The surface covered here lies on Rof, a transcriptional antiterminator from Acidithiobacillus. It runs from a loop near the N-terminus along one face of a helix and takes in an adjacent strand hairpin, mixing hydrophobic side chains with glutamates and exposed backbone.

Target sequence: MASEPPYIPIGCALHSELELAAIQRRRVRLQLRDGRELRGIIADVWTEKGREYLRLRSEDGKEQVVDLAWMESVG

Starting binder, a 92-residue helical minibinder: MSELLRRQIRRLEFLAEDSVARGEISPEQRDRMIANGIDMLEDIHDGVGPDDPRKLLRLMAEALEVLAAAARGEPSPEQRAALERIRREAAR

Predicted complex (target, then binder):
């Protein structure tokens, strides 16, 4: 299990793709820096206490919060 | 103010505060970046309109990238040209 990386804001292009996907309610594939792939619909993107997060709703209806420090790409 | 615009202004503020926290810019440069960025984001929003979120987000992201890169000093000729191009494209 990878340790929590120091937070560096993700690039503006990646951030805008996450926001667009959320608006479109498009099913996405999130590639994370620790090798995980998460699938679902982005329900929200927000900032809290100097970090950025998204909420992902998977096909089975379960929700999880992803710290954007782990984001590598979205497809 | 639309929700999309409000969210992008919050991202601008976050990036500016992060740059101060990392020692890359001064509080005065942060304030200027935010003020200039709000003006830029509002112009893009007003020019494109509410019905094309892909174009809005693309142009706003491009603008934020240039504004963040230019925050330490005077924008380069390339950076100024990029901001002008973004404004022109938004106004179409």
């Amino acid at each position: 299990m990878a340790s929590e990386p120091p937070y560096i804001p993700i690039g503006c292009a990646l951030h805008s793709e996450l926001e667009l996907a959320a608006i479109q309610r498009r099913r996405v594939r999130l590639q994370l820096r620790d090798g995980r792939e998460l699938r679902g619909i982005i329900a929200d993107v927000w900032t809290e206490k100097g970090r950025e997060y998204l909420r992902l709703r998977s096909e089975d209806g379960k929700e999880q919060v992803v710290d954007l420090a782990w984001m590598e790409s979205v497809g | 103010m639309s929700e999309l615009l409000r969210r992008q202004i919050r991202r601008l503020e976050f990036l500016a505060e992060d740059s101060v926290a990392r020692g890359e810019i001064s509080p005065e440069q942060r304030d200027r970046m935010i003020a200039n960025g709000i003006d830029m984001l509002e112009d893009i929003h007003d020019g494109v309109g509410p019905d094309d979120p892909r174009k809005l987000l693309r142009l706003m992201a491009e603008a934020l990238e240039v504004l963040a890169a230019a925050a330490r000093g005077e924008p380069s000729p390339e950076q100024r040209a990029a901001l002008e191009r973004i404004r022109r494209e938004a106004a179409r």

All structures and effects below were computed, and none was confirmed by experiment.

The binder's first helix lay across the target's P9, H15, E19 and the hairpin around E52, while its third helix rested on the target's C12 and L20. Each design changed two binder residues and was compared with the best design so far, called the reference.

R11N/L64M was expected to lower affinity sharply. Binder R11 had formed a salt bridge with the target's E52, packed on H15 and hydrogen-bonded to the I10 backbone, whereas L64 only grazed target C12. The variant had no reliable pose, plausibly because asparagine lacks arginine's reach and charge.

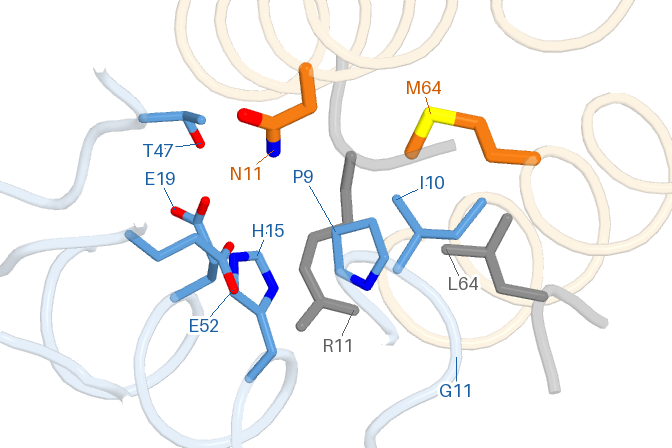
R11N/L64M near target I10, H15 and E52, with old side chains in gray, new ones in orange and target residues in blue. These views use one predicted model apiece and draw its polar contacts as dashes; the text counts only contacts that most of the models share.

Q8H/D18R made a better predicted binder and became the reference. Binder Q8 had hardly reached target E19, but histidine hydrogen-bonded to target S16. Arginine at 18 kept the packing on target P9 and added a hydrogen bond to the Y7 backbone. These bonds may have outweighed binder R7's lost links to target D44 and V45.

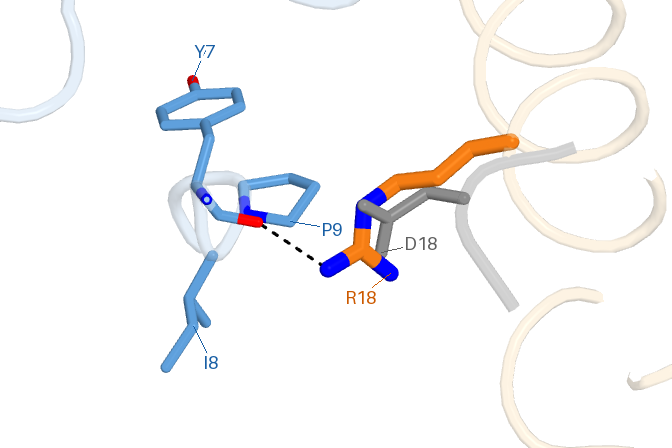
D18R beside target Y7, I8 and P9.

With L4I/P53L, engagement was likely to be badly impaired. Binder L4 had packed on target I23, while isoleucine only brushed L20 and I23, perhaps because it branches closer to the backbone. Leucine at 53 added just a glancing contact with the target's L20 and Q24.

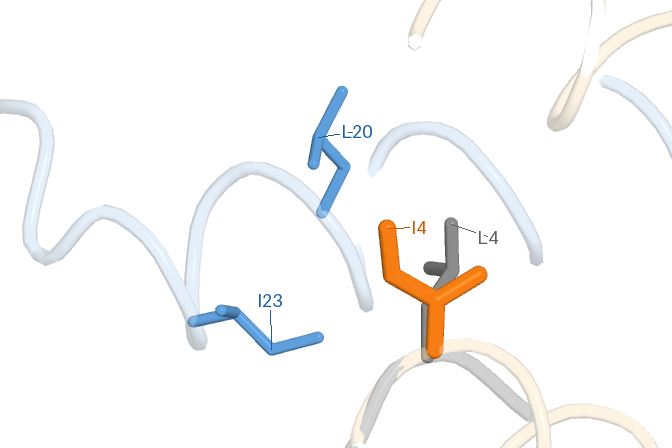
L4I beside target L20 and I23.

For L15I/G73P, predicted affinity fell far below the reference. Binder L15 had packed on target P9, but isoleucine merely grazed C12. Position 73, in a loop, had no steady contact either way, though replacing flexible glycine with proline could have strained the fold.

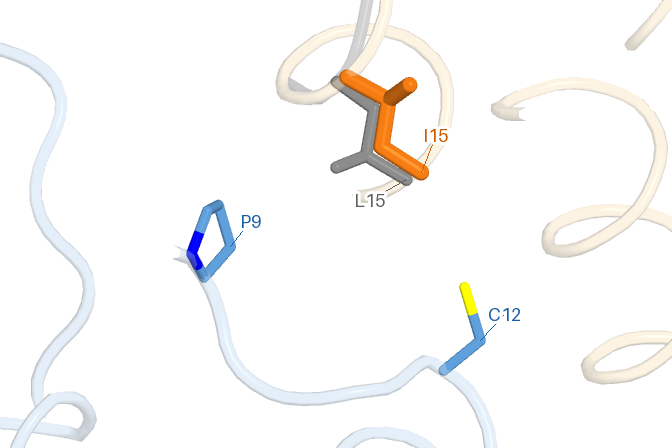
L15I beside target P9 and C12.

A21R/L57A was expected to raise affinity, and both changes were carried forward. Binder L57 had packed on the target's S16, E17 and L20, and alanine kept only L20. The new R21 just reached target G50, while binder R54 lost a salt bridge to target E17. The contacts did not explain the gain, although a smaller residue may have let the helices settle closer.

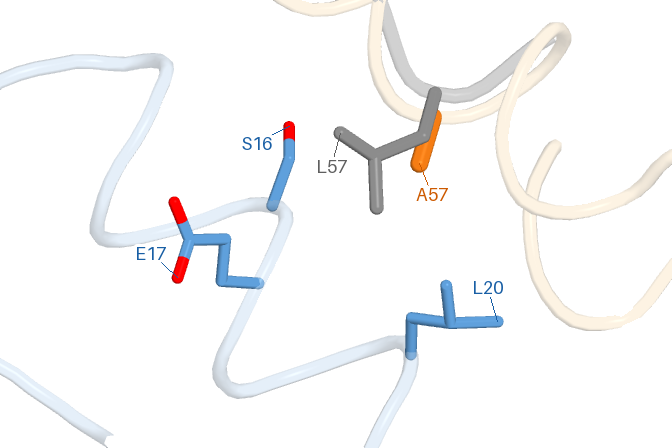
L57A beside target S16, E17 and L20.

R11V/L15F gave a much poorer predicted binder, with no dependable pose. Valine could supply neither R11's salt bridge to target E52 nor its hydrogen bond to the I10 backbone. Phenylalanine may also have been too bulky for L15's place against target P9.

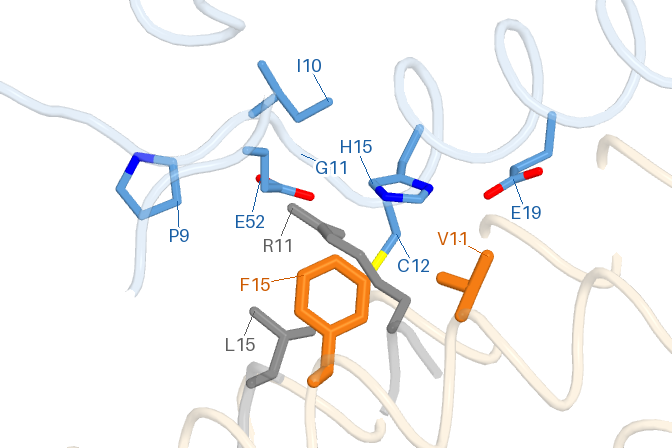
R11V/L15F near target P9, I10, H15 and E52.

L4V/R7D was likely to weaken engagement severely, and the model found no convincing complex. Binder L4 had packed on the target's L20 and I23, and R7 had lain against I23 and formed a salt bridge with E19. Valine shortened the hydrophobic reach, and aspartate presumably set like charges against each other.

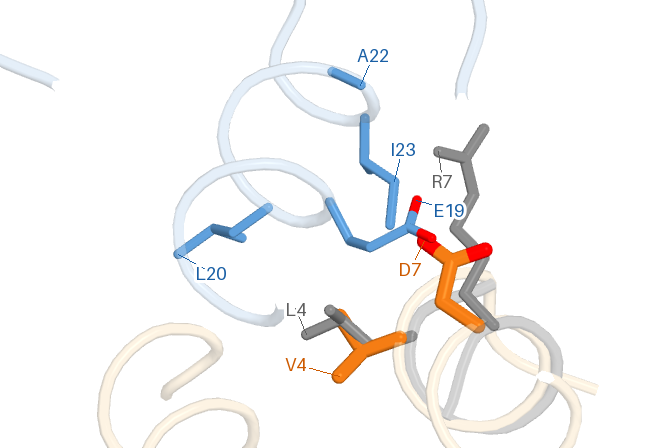
L4V/R7D laid onto the earlier design's pose, near target E19, L20 and I23.

Under F14V/E65F, computed affinity dropped steeply and the pose became uncertain. Binder F14 had covered the target's P9, T47, G50 and E52, a patch probably too broad for valine. E65 had hydrogen-bonded to the backbone of target C12, which a phenylalanine side chain cannot do.

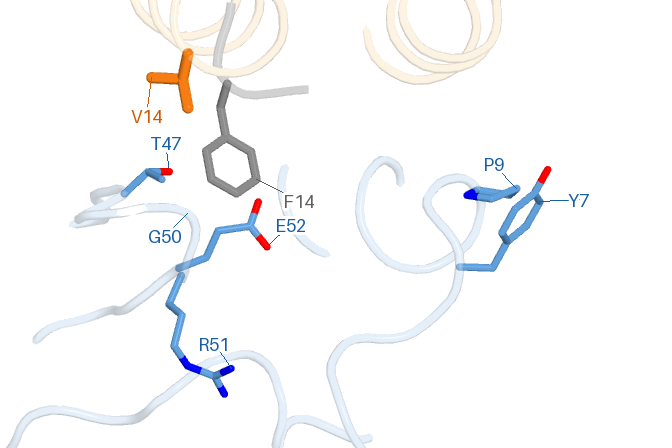
F14V beside target P9, T47, G50 and E52.

H8Y/R18Q was expected to cost a great deal of affinity. Tyrosine kept the hydrogen bond to target S16 and packed there too. Glutamine, however, gave up R18's hold on target P9 and the Y7 backbone, barely reaching G50. Binder E65 also lost its bond to target C12, so the damage may have spread across both helices.

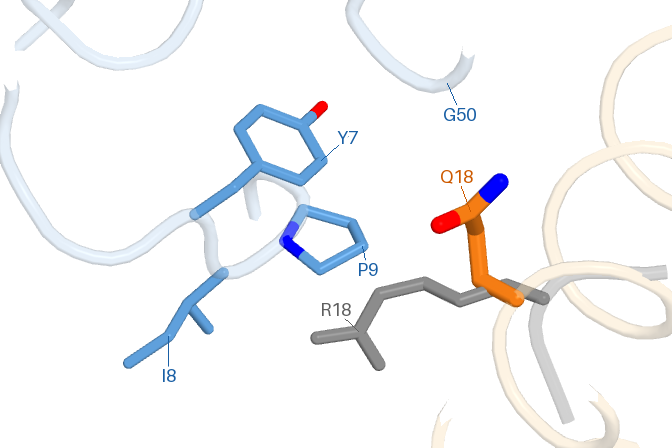
R18Q near target Y7, P9 and G50.

D43I/P53D gave a roughly equivalent predicted binder, and the reference stayed. Position 43, on the second helix, made no steady contact before or after. Aspartate at 53 packed on target L20, where proline had only skimmed L20 and Q24, to no evident benefit.

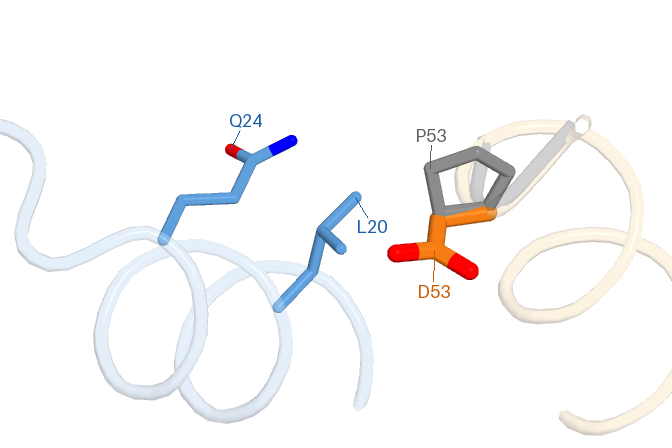
P53D beside target L20 and Q24.

With L4Q/L64F, engagement was likely to suffer heavily, and no pose could be trusted. Polar glutamine seemed a poor substitute for leucine against the target's hydrophobic L20 and I23. Phenylalanine may have crowded target C12, where binder L64 had packed in the reference.

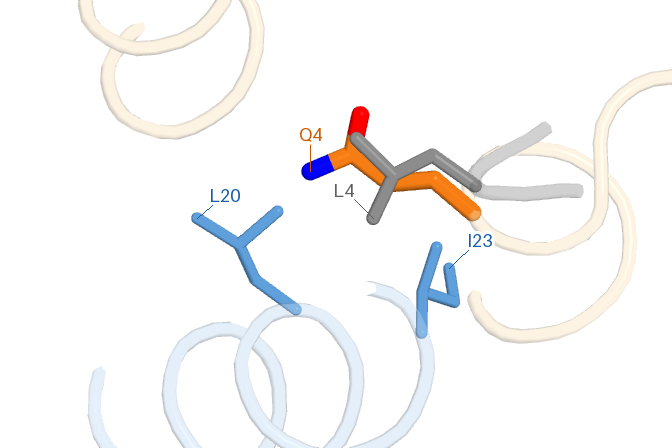
L4Q laid onto the earlier design's pose, beside target L20 and I23.

For R21Y/R54N, predicted affinity was greatly diminished, with no credible pose. The binder's R21 had only grazed target G50, and its R54 target L20, so the contacts offered little explanation. Losing positive charge near an acidic surface was one possibility.

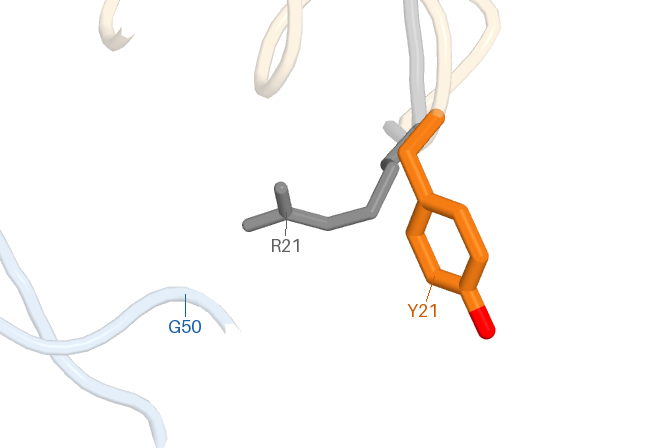
R21Y laid onto the earlier design's pose, near target G50.

R18N/R22N was expected to improve affinity and became the reference. Asparagine at 18 lost the packing on target P9 but kept the hydrogen bond to the Y7 backbone. Position 22, previously without steady contact, now bonded to that backbone too and packed on target P6. Binder F14 gained target R51 and left P9. Short amides, able to donate and accept hydrogen bonds, appeared well suited to this exposed loop.

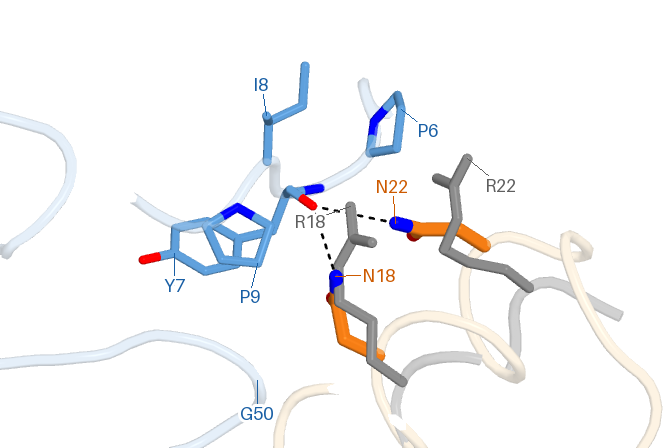
R18N/R22N beside target P6, Y7 and P9.

F14Y/A61N made a far poorer predicted binder. Tyrosine hydrogen-bonded to the target's G50 backbone and packed on P9, but left Y7 and R51. Asparagine at 61 spread from target C12 onto A13 and S16. Meanwhile, binder N18 and N22 lost their bonds to target Y7, and A57 lost its backbone bond to target S16, suggesting that the larger side chains displaced the binder.

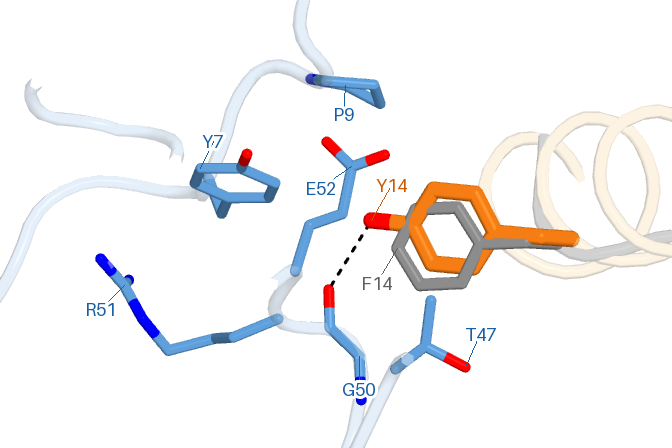
F14Y among target Y7, P9, G50 and R51.

L4N/F14Y was likely to impair engagement greatly. Asparagine at 4 kept target I23 but lost L20. Tyrosine again bonded to the target's G50 backbone and traded R51 for P9, while binder N22 lost its hydrogen bond to target Y7. Either change could have been responsible.

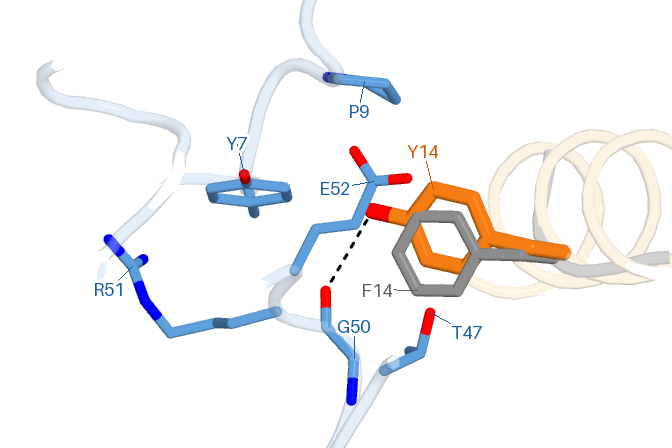
F14Y beside target Y7, P9, T47 and G50.

With R11K/E65S, predicted affinity fell below the reference. Lysine kept the salt bridge to target E52 and the packing on H15, but lost the I10 backbone bond. Serine barely reached target C12, and binder N22 let go of target Y7. The drop was milder than in the designs with asparagine or valine at 11, hinting that charge did part of arginine's job.

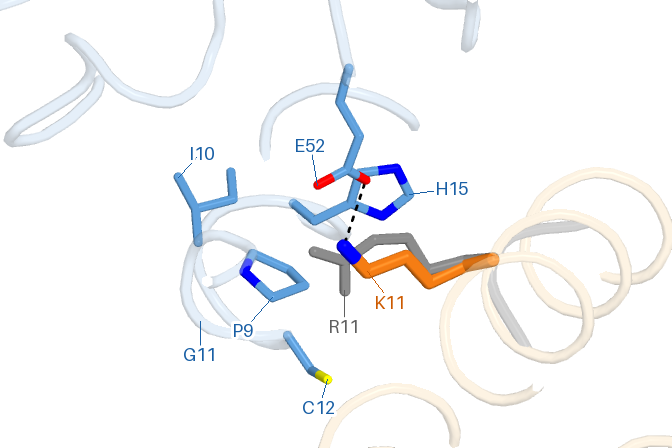
R11K near target I10, H15 and E52.

F14Y/E65K was expected to lower affinity markedly. Tyrosine hydrogen-bonded to the target's Y7 and G50, but lysine lost E65's bond to the target C12 backbone, and binder L4 slipped off target L20. As in every F14Y design, the contact with target R51 and binder N22's bond to target Y7 disappeared. The extra hydroxyl was therefore a suspect, though it was never tested alone.

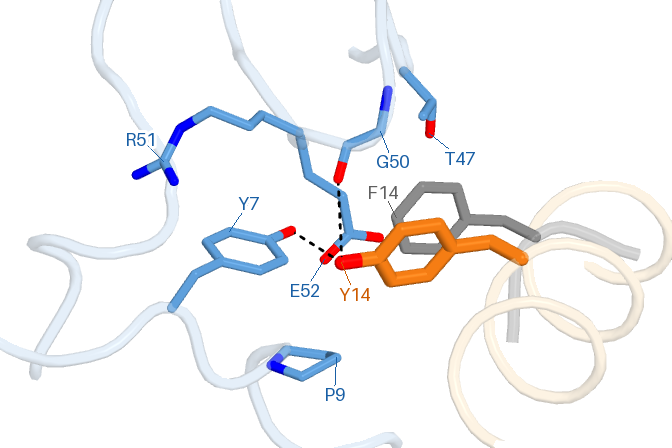
F14Y near target Y7, G50, R51 and E52.

The best design was the reference set by R18N/R22N. It differed from the start by Q8H/D18N/A21R/R22N/L57A, had a confidently modelled interface and was predicted to bind far better.

Final binder: MSELLRRHIRRLEFLAENSVRNGEISPEQRDRMIANGIDMLEDIHDGVGPDDPRKLARLMAEALEVLAAAARGEPSPEQRAALERIRREAAR

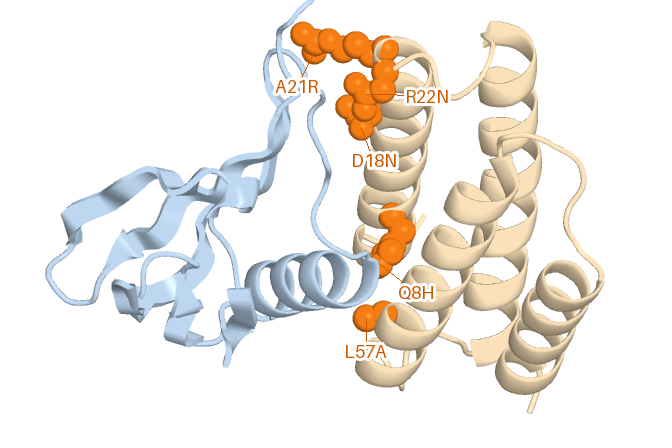
The final complex, with the target in pale blue, the binder in pale orange and side chains that differ from the start as orange spheres.

Because the changes came in pairs, preferences at single positions remain inferences. The predictions favored a first helix with leucine at 4 against the target's L20 and I23, phenylalanine at 14 on the hairpin, and leucine at 15 on target P9. They favored arginines at 7 and 11, facing target E19 and E52, and hydrogen-bonding side chains alongside: histidine at 8 for target S16, and asparagines at 18 and 22 for the target Y7 backbone. On the third helix, they favored small alanines at 57 and 61, with L64 and E65 meeting target C12.

The changes to avoid, by these predictions, were those that removed positive charge opposite the target's glutamates, put polar or beta-branched residues at 4, replaced F14 or L15, or added bulk around target C12. Extra contacts were not enough in themselves, and designs that gained them while losing hydrogen bonds to the target's Y7 backbone fared worse.